Designing a minibinder against a bacterial LLM class flavin-dependent oxidoreductase

An exposed β-strand beside a hydrophobic patch poses a double problem: a binder must line up its backbone for hydrogen bonding while fitting its side chains against the neighbouring nonpolar surface. This site on a bacterial LLM class flavin-dependent oxidoreductase had both features, with charged residues around the rim.

Target sequence: MRIGLNFLPTLGPDEVPAAEYYADCLHLCGAADRLGFSHVKAVEHYFHPWGGYSPDPIALLSAVAARTTRVRLVTGACVPAFSHPVKLAASLALLDNLSGGRLDAGFGRAFLPTEFHAFEVPMDQS

Starting binder, 63 residues: GKFVKVKLKDDPDESFKKAIEELVKELKDGDVAELEMPNGLILFLVISKDGDKVDVEITIIAQ

Predicted structure:
Amino acid sequence: MRIGLNFLPTLGPDEVPAAEYYADCLHLCGAADRLGFSHVKAVEHYFHPWGGYSPDPIALLSAVAARTTRVRLVTGACVPAFSHPVKLAASLALLDNLSGGRLDAGFGRAFLPTEFHAFEVPMDQS
Amino acid sequence: GKFVKVKLKDDPDESFKKAIEELVKELKDGDVAELEMPNGLILFLVISKDGDKVDVEITIIAQ
Repeated sequence: MRIGLNFLPTLGPDEVPAAEYYADCLHLCGAADRLGFSHVKAVEHYFHPWGGYSPDPIALLSAVAARTTRVRLVTGACVPAFSHPVKLAASLALLDNLSGGRLDAGFGRAFLPTEFHAFEVPMDQS
Repeated sequence: GKFVKVKLKDDPDESFKKAIEELVKELKDGDVAELEMPNGLILFLVISKDGDKVDVEITIIAQ
């Protein structure tokens, strides 16, 4: 049996303060690591209600990496269309080194029109 | 799919893992469970079963 955590919050400031949500997430990641869970996965989404508390999976997983020793860290998934490719590659490399090689980098396309508009990326280039 | 709600009364690491294992025994492929932690954190469990392979994805939700 394989057990993983997936950070895909459908929450916003009306439900819980962001700092409190992130503290609870990191606490749970510590327990997951001690219990032998296989991985922790974070999405890349913007704007409440669909994943708006998870806009930067690399930043969150970097904090997880510092507090864990065994769980794999999964971007499920980074959206390359919303980053410069050199900056994205550098950030992933940094996370992989910080974690001692526990990173599994996943990449995907965006599908929410509001994200395309905010980043000024045409939907047909994603 | 089946939806089961469970509230965890204490917070030792082994009680958390044991609650997940008992839910996996009860649930079928594609079923969902809600687990309330003692600190109020809400977890949704999605069970995937393919032959002998069992995967549990836990989505962290605070209500």

Nothing was measured in an assay; all structures and effects on binding were computed by a model.

At the start, the binder's fourth strand paired with target Arg2, Gly4 and Asn6, while its first helix lay against target Met1, Leu28, Leu35 and Phe37. Each variant was made from, and compared with, the parent sequence, meaning the best design up to that point. All substitutions were in the binder, and only variants predicted to be better were carried forward.

1. Predicted binding after Val24Ile remained comparable. Both side chains rested on target Met1 from the first helix. Elsewhere, binder Asn39 gained a hydrogen bond to target Asp24, and binder Leu43 lost contact with target Leu28. The extra carbon brought no clear benefit, and valine stayed.

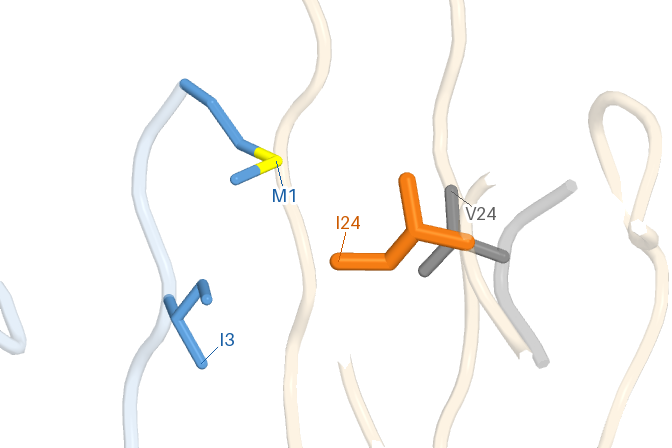
Val24Ile beside target Met1 and Ile3, with the old side chain gray, the new one orange and target residues blue. Only one of the repeated predictions is pictured each time, with dashes for its possible hydrogen bonds; only those that persist from model to model count as bonds in the text.

2. In the Phe16Ala, Leu43Val and Glu57Asp variant, modelled binding diminished. In the parent sequence, Phe16 covered target Leu28, Leu35 and Phe37, Leu43 met Leu28 from the third strand, and Glu57 hydrogen-bonded to target His39. The variant could not be placed reliably. All three side chains were shorter, so lost reach was a plausible cause.

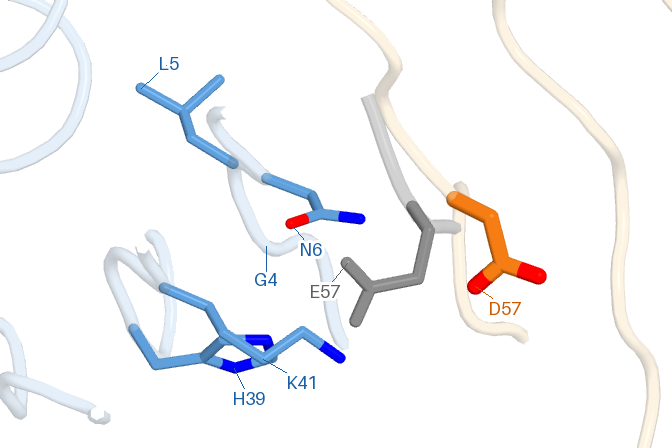
Glu57Asp, overlaid on the parent pose, near target Asn6, His39 and Lys41.

3. Asp13Thr, Val54Leu and Asp55Glu: a worse binder, by prediction. Asp13 and Asp55 had formed salt bridges with target Arg34 and Arg2, respectively, and Val54 had touched target Met1. Threonine removed a charge whereas glutamate kept one, but without a dependable structure the fate of these contacts was unknown.

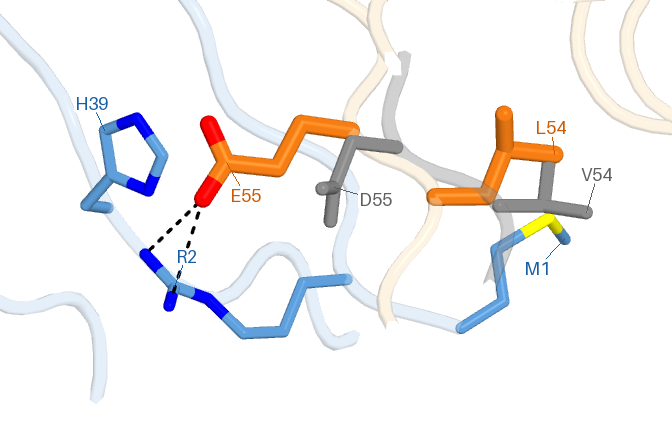
Val54Leu and Asp55Glu near target Met1, Arg2 and His39.

4. Computed binding after Phe16Leu, Glu21Lys and Ile58Glu deteriorated sharply. Ile58 had nestled among target Ile3, Leu5 and Phe37, next to the patch under Phe16, while Glu21 only grazed target Met1. No clear pose emerged. Burying a carboxylate among nonpolar groups is costly, making Ile58Glu a suspect, although it was not tested alone.

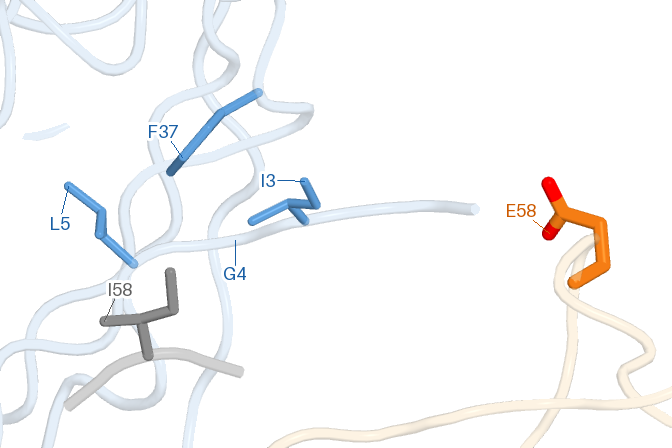
Ile58Glu, overlaid on the parent pose, among target Ile3, Leu5 and Phe37.

5. With Val54Leu alone, predicted binding diminished. Valine had contacted target Met1 and paired with the backbone of Arg2; with leucine, the binder's placement became uncertain. Valine's β-branching may have suited the strand better. This substitution could also have accounted for the decline in variant 3.

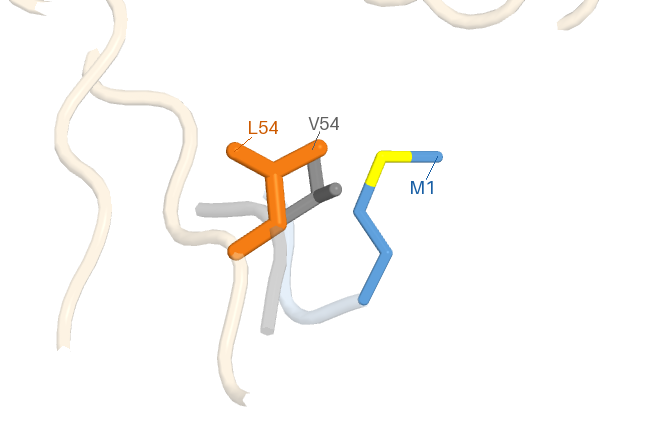
Val54Leu beside target Met1.

6. Ile20Glu and Ile58Leu: a far worse binder in the model. Both isoleucines had pressed against target Phe37, one from the helix and one from the strand. The complex was too uncertain to interpret, so the cause could have been charge in a hydrophobic cluster, altered branching at position 58, or both.

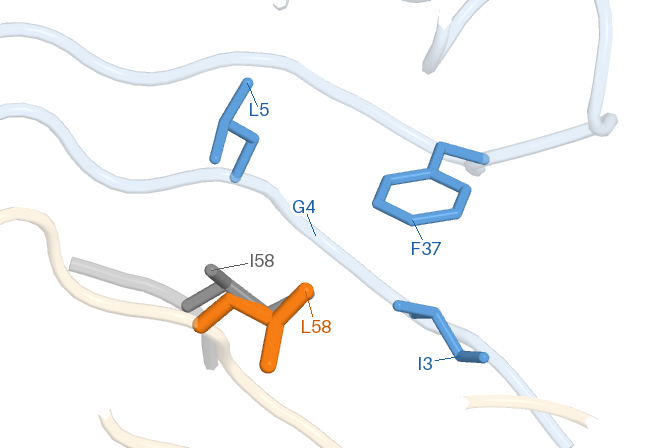
Ile58Leu among target Ile3, Leu5 and Phe37.

7. Expected binding after Glu14Met and Leu43Lys deteriorated greatly. Glu14 had only brushed target Leu35, whereas Leu43 lay against target Leu28. A charged lysine facing that leucine seemed the likelier problem, though there was no trustworthy pose to check and the substitutions were not separated.

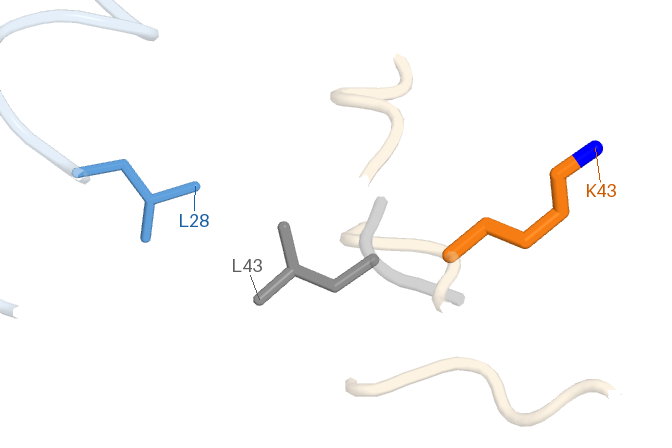
Leu43Lys beside target Leu28.

8. In the Asp11Ile and Val56Ala variant, computed binding diminished. Loop position 11 stayed at the fringe, near target His27. Ala56 kept valine's backbone bonds to target Arg2 and Gly4 and its contact with Ile3, but no longer reached Met1. Binder Phe16 and Leu43 also lost target Leu35 and Leu28, respectively, suggesting looser packing around an intact strand pairing.

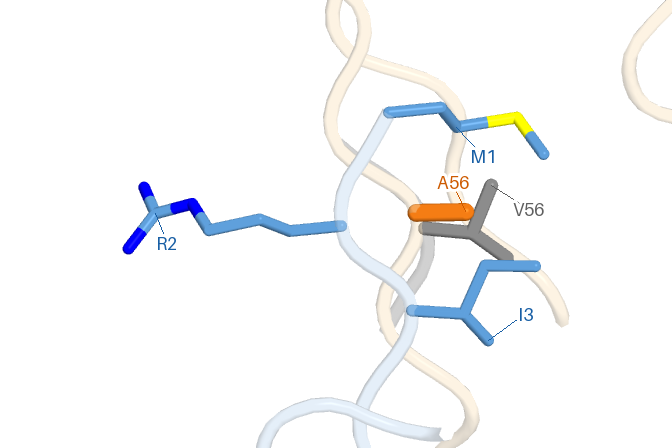
Val56Ala beside target Met1, Arg2 and Ile3.

9. Glu57Leu: essentially no change in predicted binding. This strand residue traded a hydrogen bond to target His39 for packing against Asn6 and Leu8, and the binder shifted. New contacts, including binder Lys17 on target Phe37, may have offset the loss of Phe16's leucine contacts and Asp55's salt bridge. Glutamate was retained.

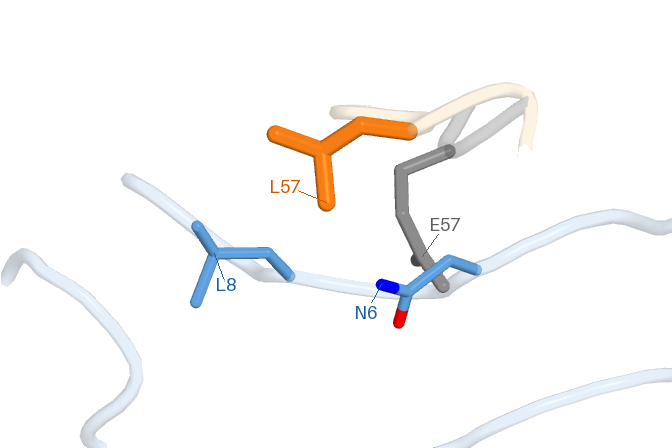
Glu57Leu near target Asn6 and Leu8, with the parent binder overlaid on the new pose.

10. Modelled binding after Lys17Tyr and Ile58Tyr deteriorated severely. Lys17 had leaned on target Leu35 and hydrogen-bonded to its backbone, and Ile58 had filled the space between target Ile3, Leu5 and Phe37. The variant found no convincing placement. Tyrosine may have been too bulky at 58, though the helix substitution could have contributed.

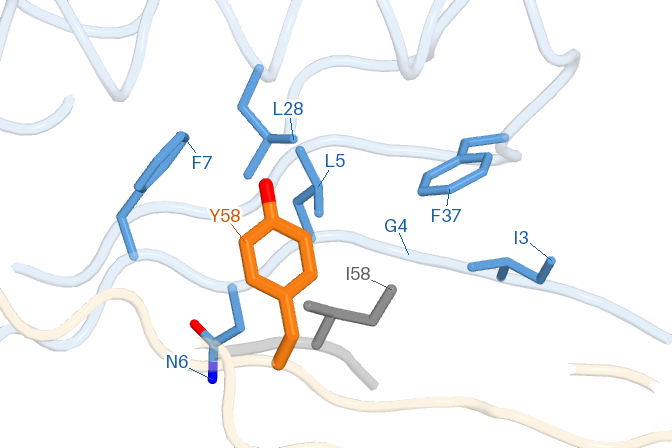
Ile58Tyr, overlaid on the parent pose, among target Ile3, Leu5, Phe7, Leu28 and Phe37.

11. With Val24Tyr, Val56Tyr and Ile60Leu, expected binding diminished. Both valines had contacted target Met1, and Ile60 had met target Phe7 and Leu28. Two aromatic rings might have crowded the target's N-terminus, but the geometry was unresolved and no single substitution could be blamed.

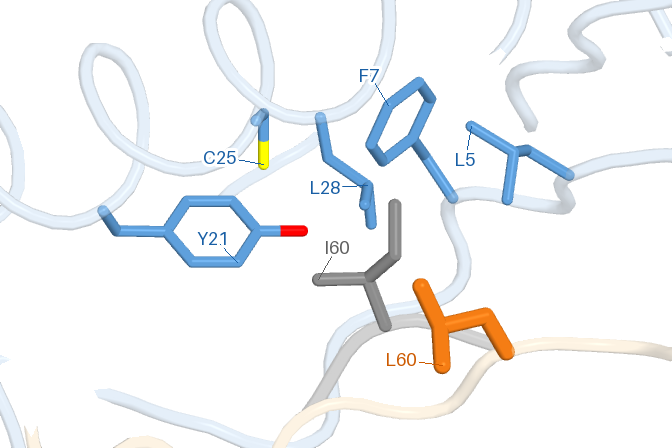
Ile60Leu, overlaid on the parent pose, near target Phe7, Tyr21, Cys25 and Leu28.

12. Val32Thr: a better binder, as predicted by the model. Neither residue at this second-strand position made a lasting contact with the target, so the interface did not explain the gain. This variant became the parent sequence.

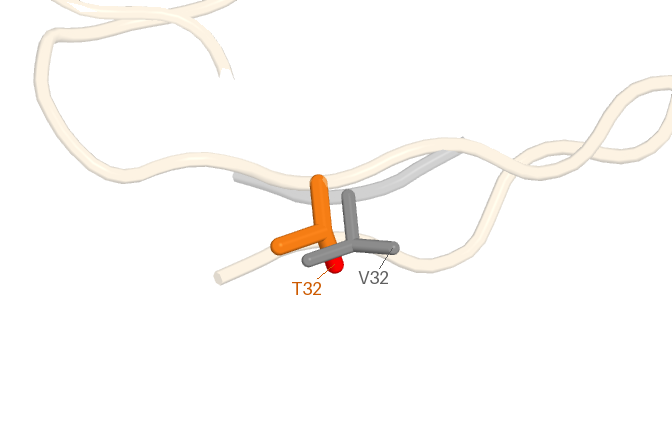
Val32Thr, with no target residue close enough to draw.

13. Predicted binding after Ile58Gly deteriorated. The backbone still bonded to target Gly4 and Asn6, but packing against Ile3, Leu5 and Phe37 vanished. Binder Leu43 and Ile60 also lost target Leu28 and Cys25, respectively. Strand pairing apparently could not make up for the missing side chain, and glycine's flexibility may have added to the cost.

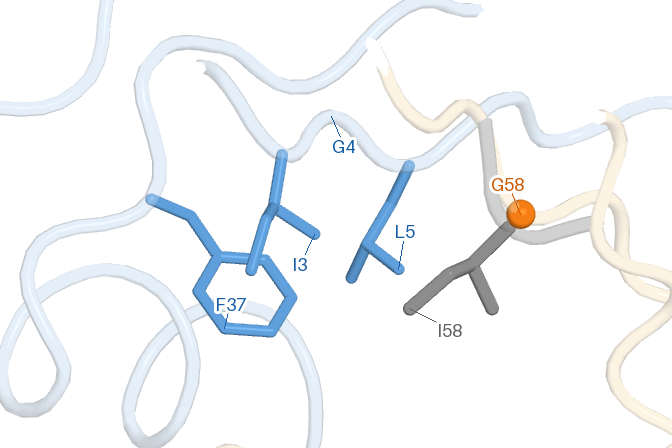
Ile58Gly among target Ile3, Gly4, Leu5 and Phe37.

14. In the Val24Ser and Ile58Val variant, modelled binding diminished. Serine scarcely reached target Met1, where Val24 had rested. Val58 preserved the backbone bonds and contact with target Leu5 but fell short of Ile3 and Phe37. Each substitution gave up nonpolar contact, so either could have mattered.

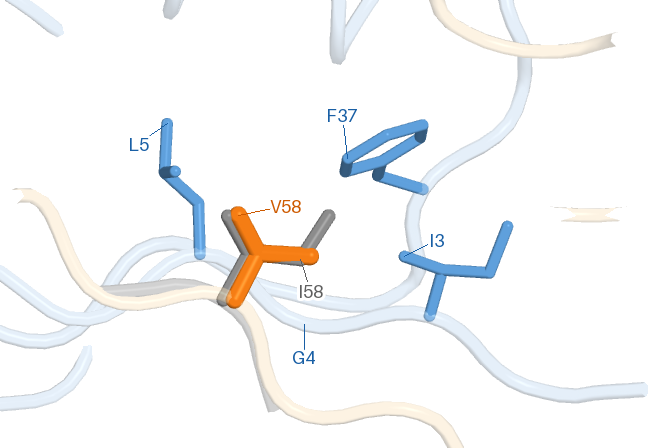
Ile58Val among target Ile3, Leu5 and Phe37.

15. Asp55Asn, Glu57Pro and Ile60Gly: a much worse binder, by computation. In the parent sequence, Asp55 touched target Arg2, Glu57 formed a salt bridge with target Lys41, and Ile60 contacted target Phe7, Cys25 and Leu28. No reliable complex resulted. Proline constrains the backbone and glycine loosens it, so together they may have disrupted the pairing strand.

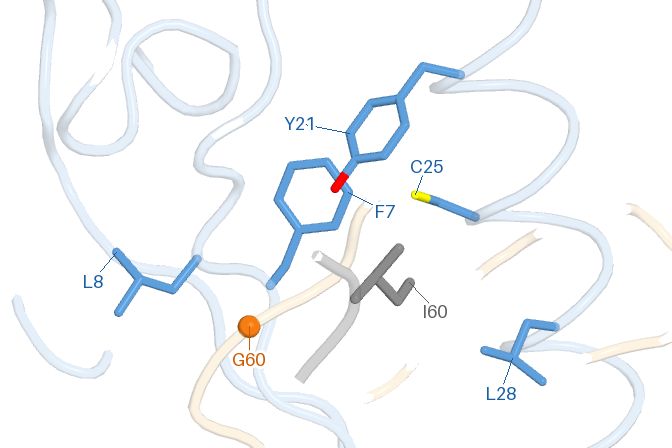
Ile60Gly, overlaid on the parent pose, near target Phe7, Cys25 and Leu28.

16. Computed binding after Glu14Gln, Ala62Gly and Gln63His improved. Positions 14 and 62 remained marginal, near target Leu35 and Leu11. Whereas the terminal Gln63 had only skimmed Leu11, histidine settled against target Val16 and Glu20 and hydrogen-bonded to Asp24, although binder Ile60 lost target Cys25. A ring able to donate hydrogen bonds plausibly suited this acidic patch, but its effect was not isolated. All three substitutions entered the parent sequence.

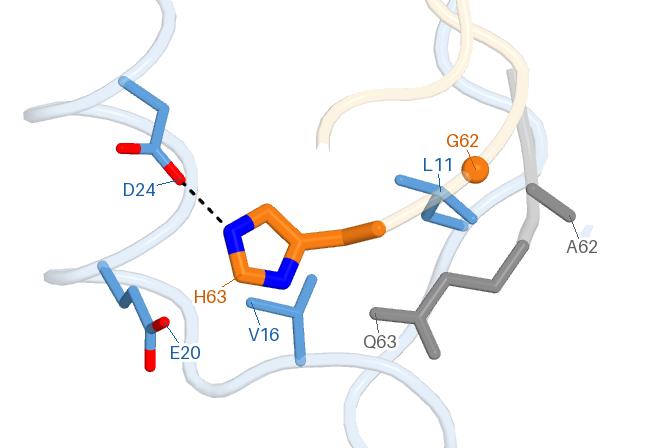
Gln63His and Ala62Gly near target Leu11, Val16, Glu20 and Asp24, with the earlier binder overlaid on the new pose.

17. With Phe16Tyr and Leu43Met, predicted binding diminished. Tyr16 kept target Leu28 and Leu35 but lost Phe37, and Met43 hardly touched Leu28, the leucine's former partner. Binder Ile20 also left Phe37, and His63 lost its bond to target Asp24. The added hydroxyl or the more flexible methionine may have unsettled the hydrophobic cluster.

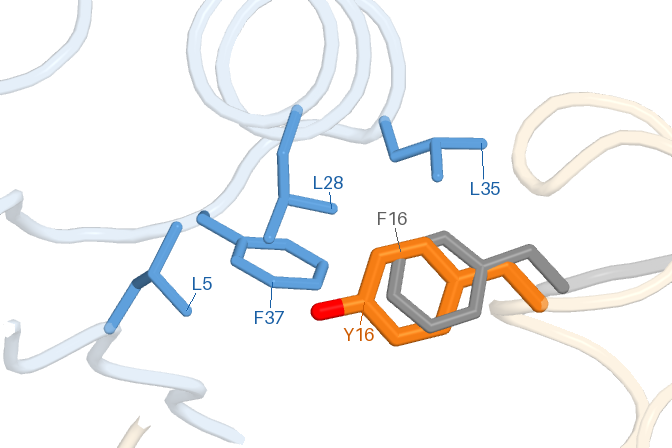
Phe16Tyr among target Leu5, Leu28, Leu35 and Phe37.

18. Lys17Glu, Glu57Gln and Ile60Leu: a worse binder in the prediction. Glu17 still touched target Leu35 but lost lysine's hydrogen bond. Gln57 exchanged a salt bridge with target Lys41 for a hydrogen bond to Asn6, and Leu60 kept target Phe7 while swapping Leu28 for Tyr21. New backbone bonds formed to target Asn6, Leu8 and Thr10, yet binder Asp13, Phe16 and Ile20 each lost packing. Better strand pairing perhaps came at the helix's expense.

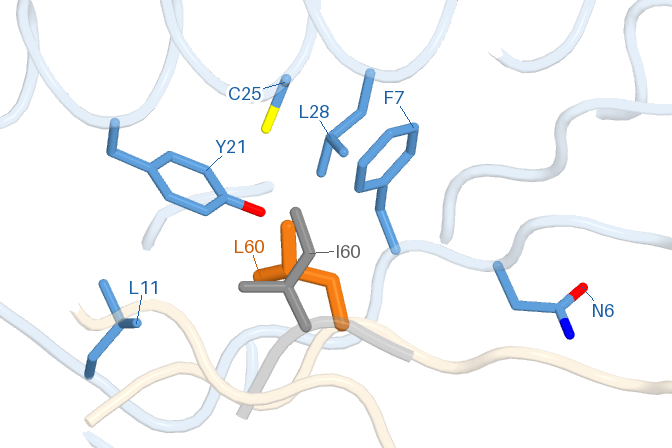
Ile60Leu near target Asn6, Phe7, Tyr21 and Leu28.

19. Modelled binding after Lys17Leu and Leu35Ile improved. Leu17 gave up the hydrogen bond to target Leu35 but still lay against it, a nonpolar match that glutamate had not offered. The binder's own position 35, in the second strand, had no persistent target contact before or after. Binder Thr59 gained packing on target Leu8 and Ile60 a backbone hydrogen bond to target Thr10, while Val56 lost target Met1. Either substitution could have been responsible, and both were kept.

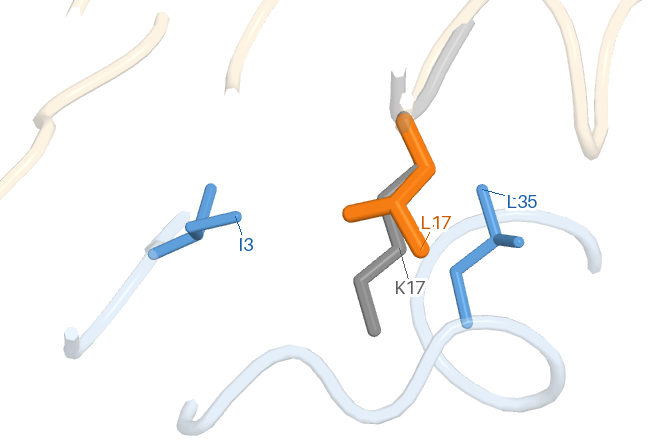
Lys17Leu beside target Ile3 and Leu35.

Variant 19 was the best design overall and was predicted to bind far better than the start, with a confidently modelled interface. It carried Glu14Gln, Lys17Leu, Val32Thr, Leu35Ile, Ala62Gly and Gln63His.

Final sequence: GKFVKVKLKDDPDQSFLKAIEELVKELKDGDTAEIEMPNGLILFLVISKDGDKVDVEITIIGH

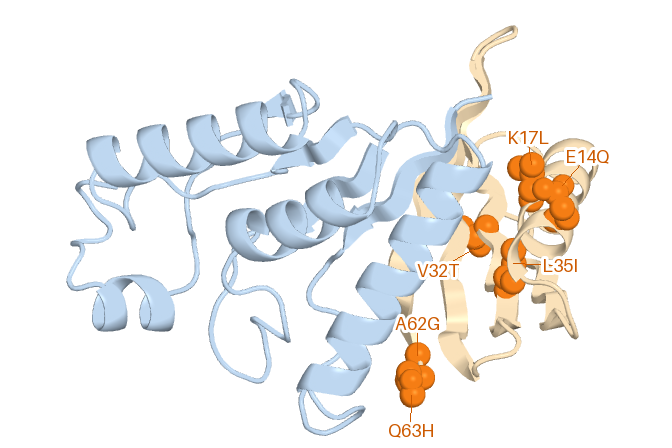
The final complex, with the target pale blue, the binder pale orange and side chains that differ from the start as orange spheres.

For this target, the predictions favored a binder strand paired with target Arg2, Gly4 and Asn6 and lined with β-branched hydrophobic residues: Val54, Val56, Ile58 and Ile60. Single substitutions supported Val54 and Ile58 most directly. Beside the strand, they favored nonpolar Phe16, Leu17, Ile20 and Leu43 over target Leu28, Leu35 and Phe37, with valine or isoleucine at binder position 24 against target Met1.

At the rim, the favored design set Asp13 and Asp55 against target arginines and His63 against target Glu20 and Asp24, while binder position 57 accepted glutamate or leucine. Binder Thr32 was preferred without any steady target contact. The predictions, many from combined substitutions, argued against putting charges or tyrosines into the hydrophobic patch, shrinking the side chains that filled it, or placing proline or glycine in the middle of the pairing strand.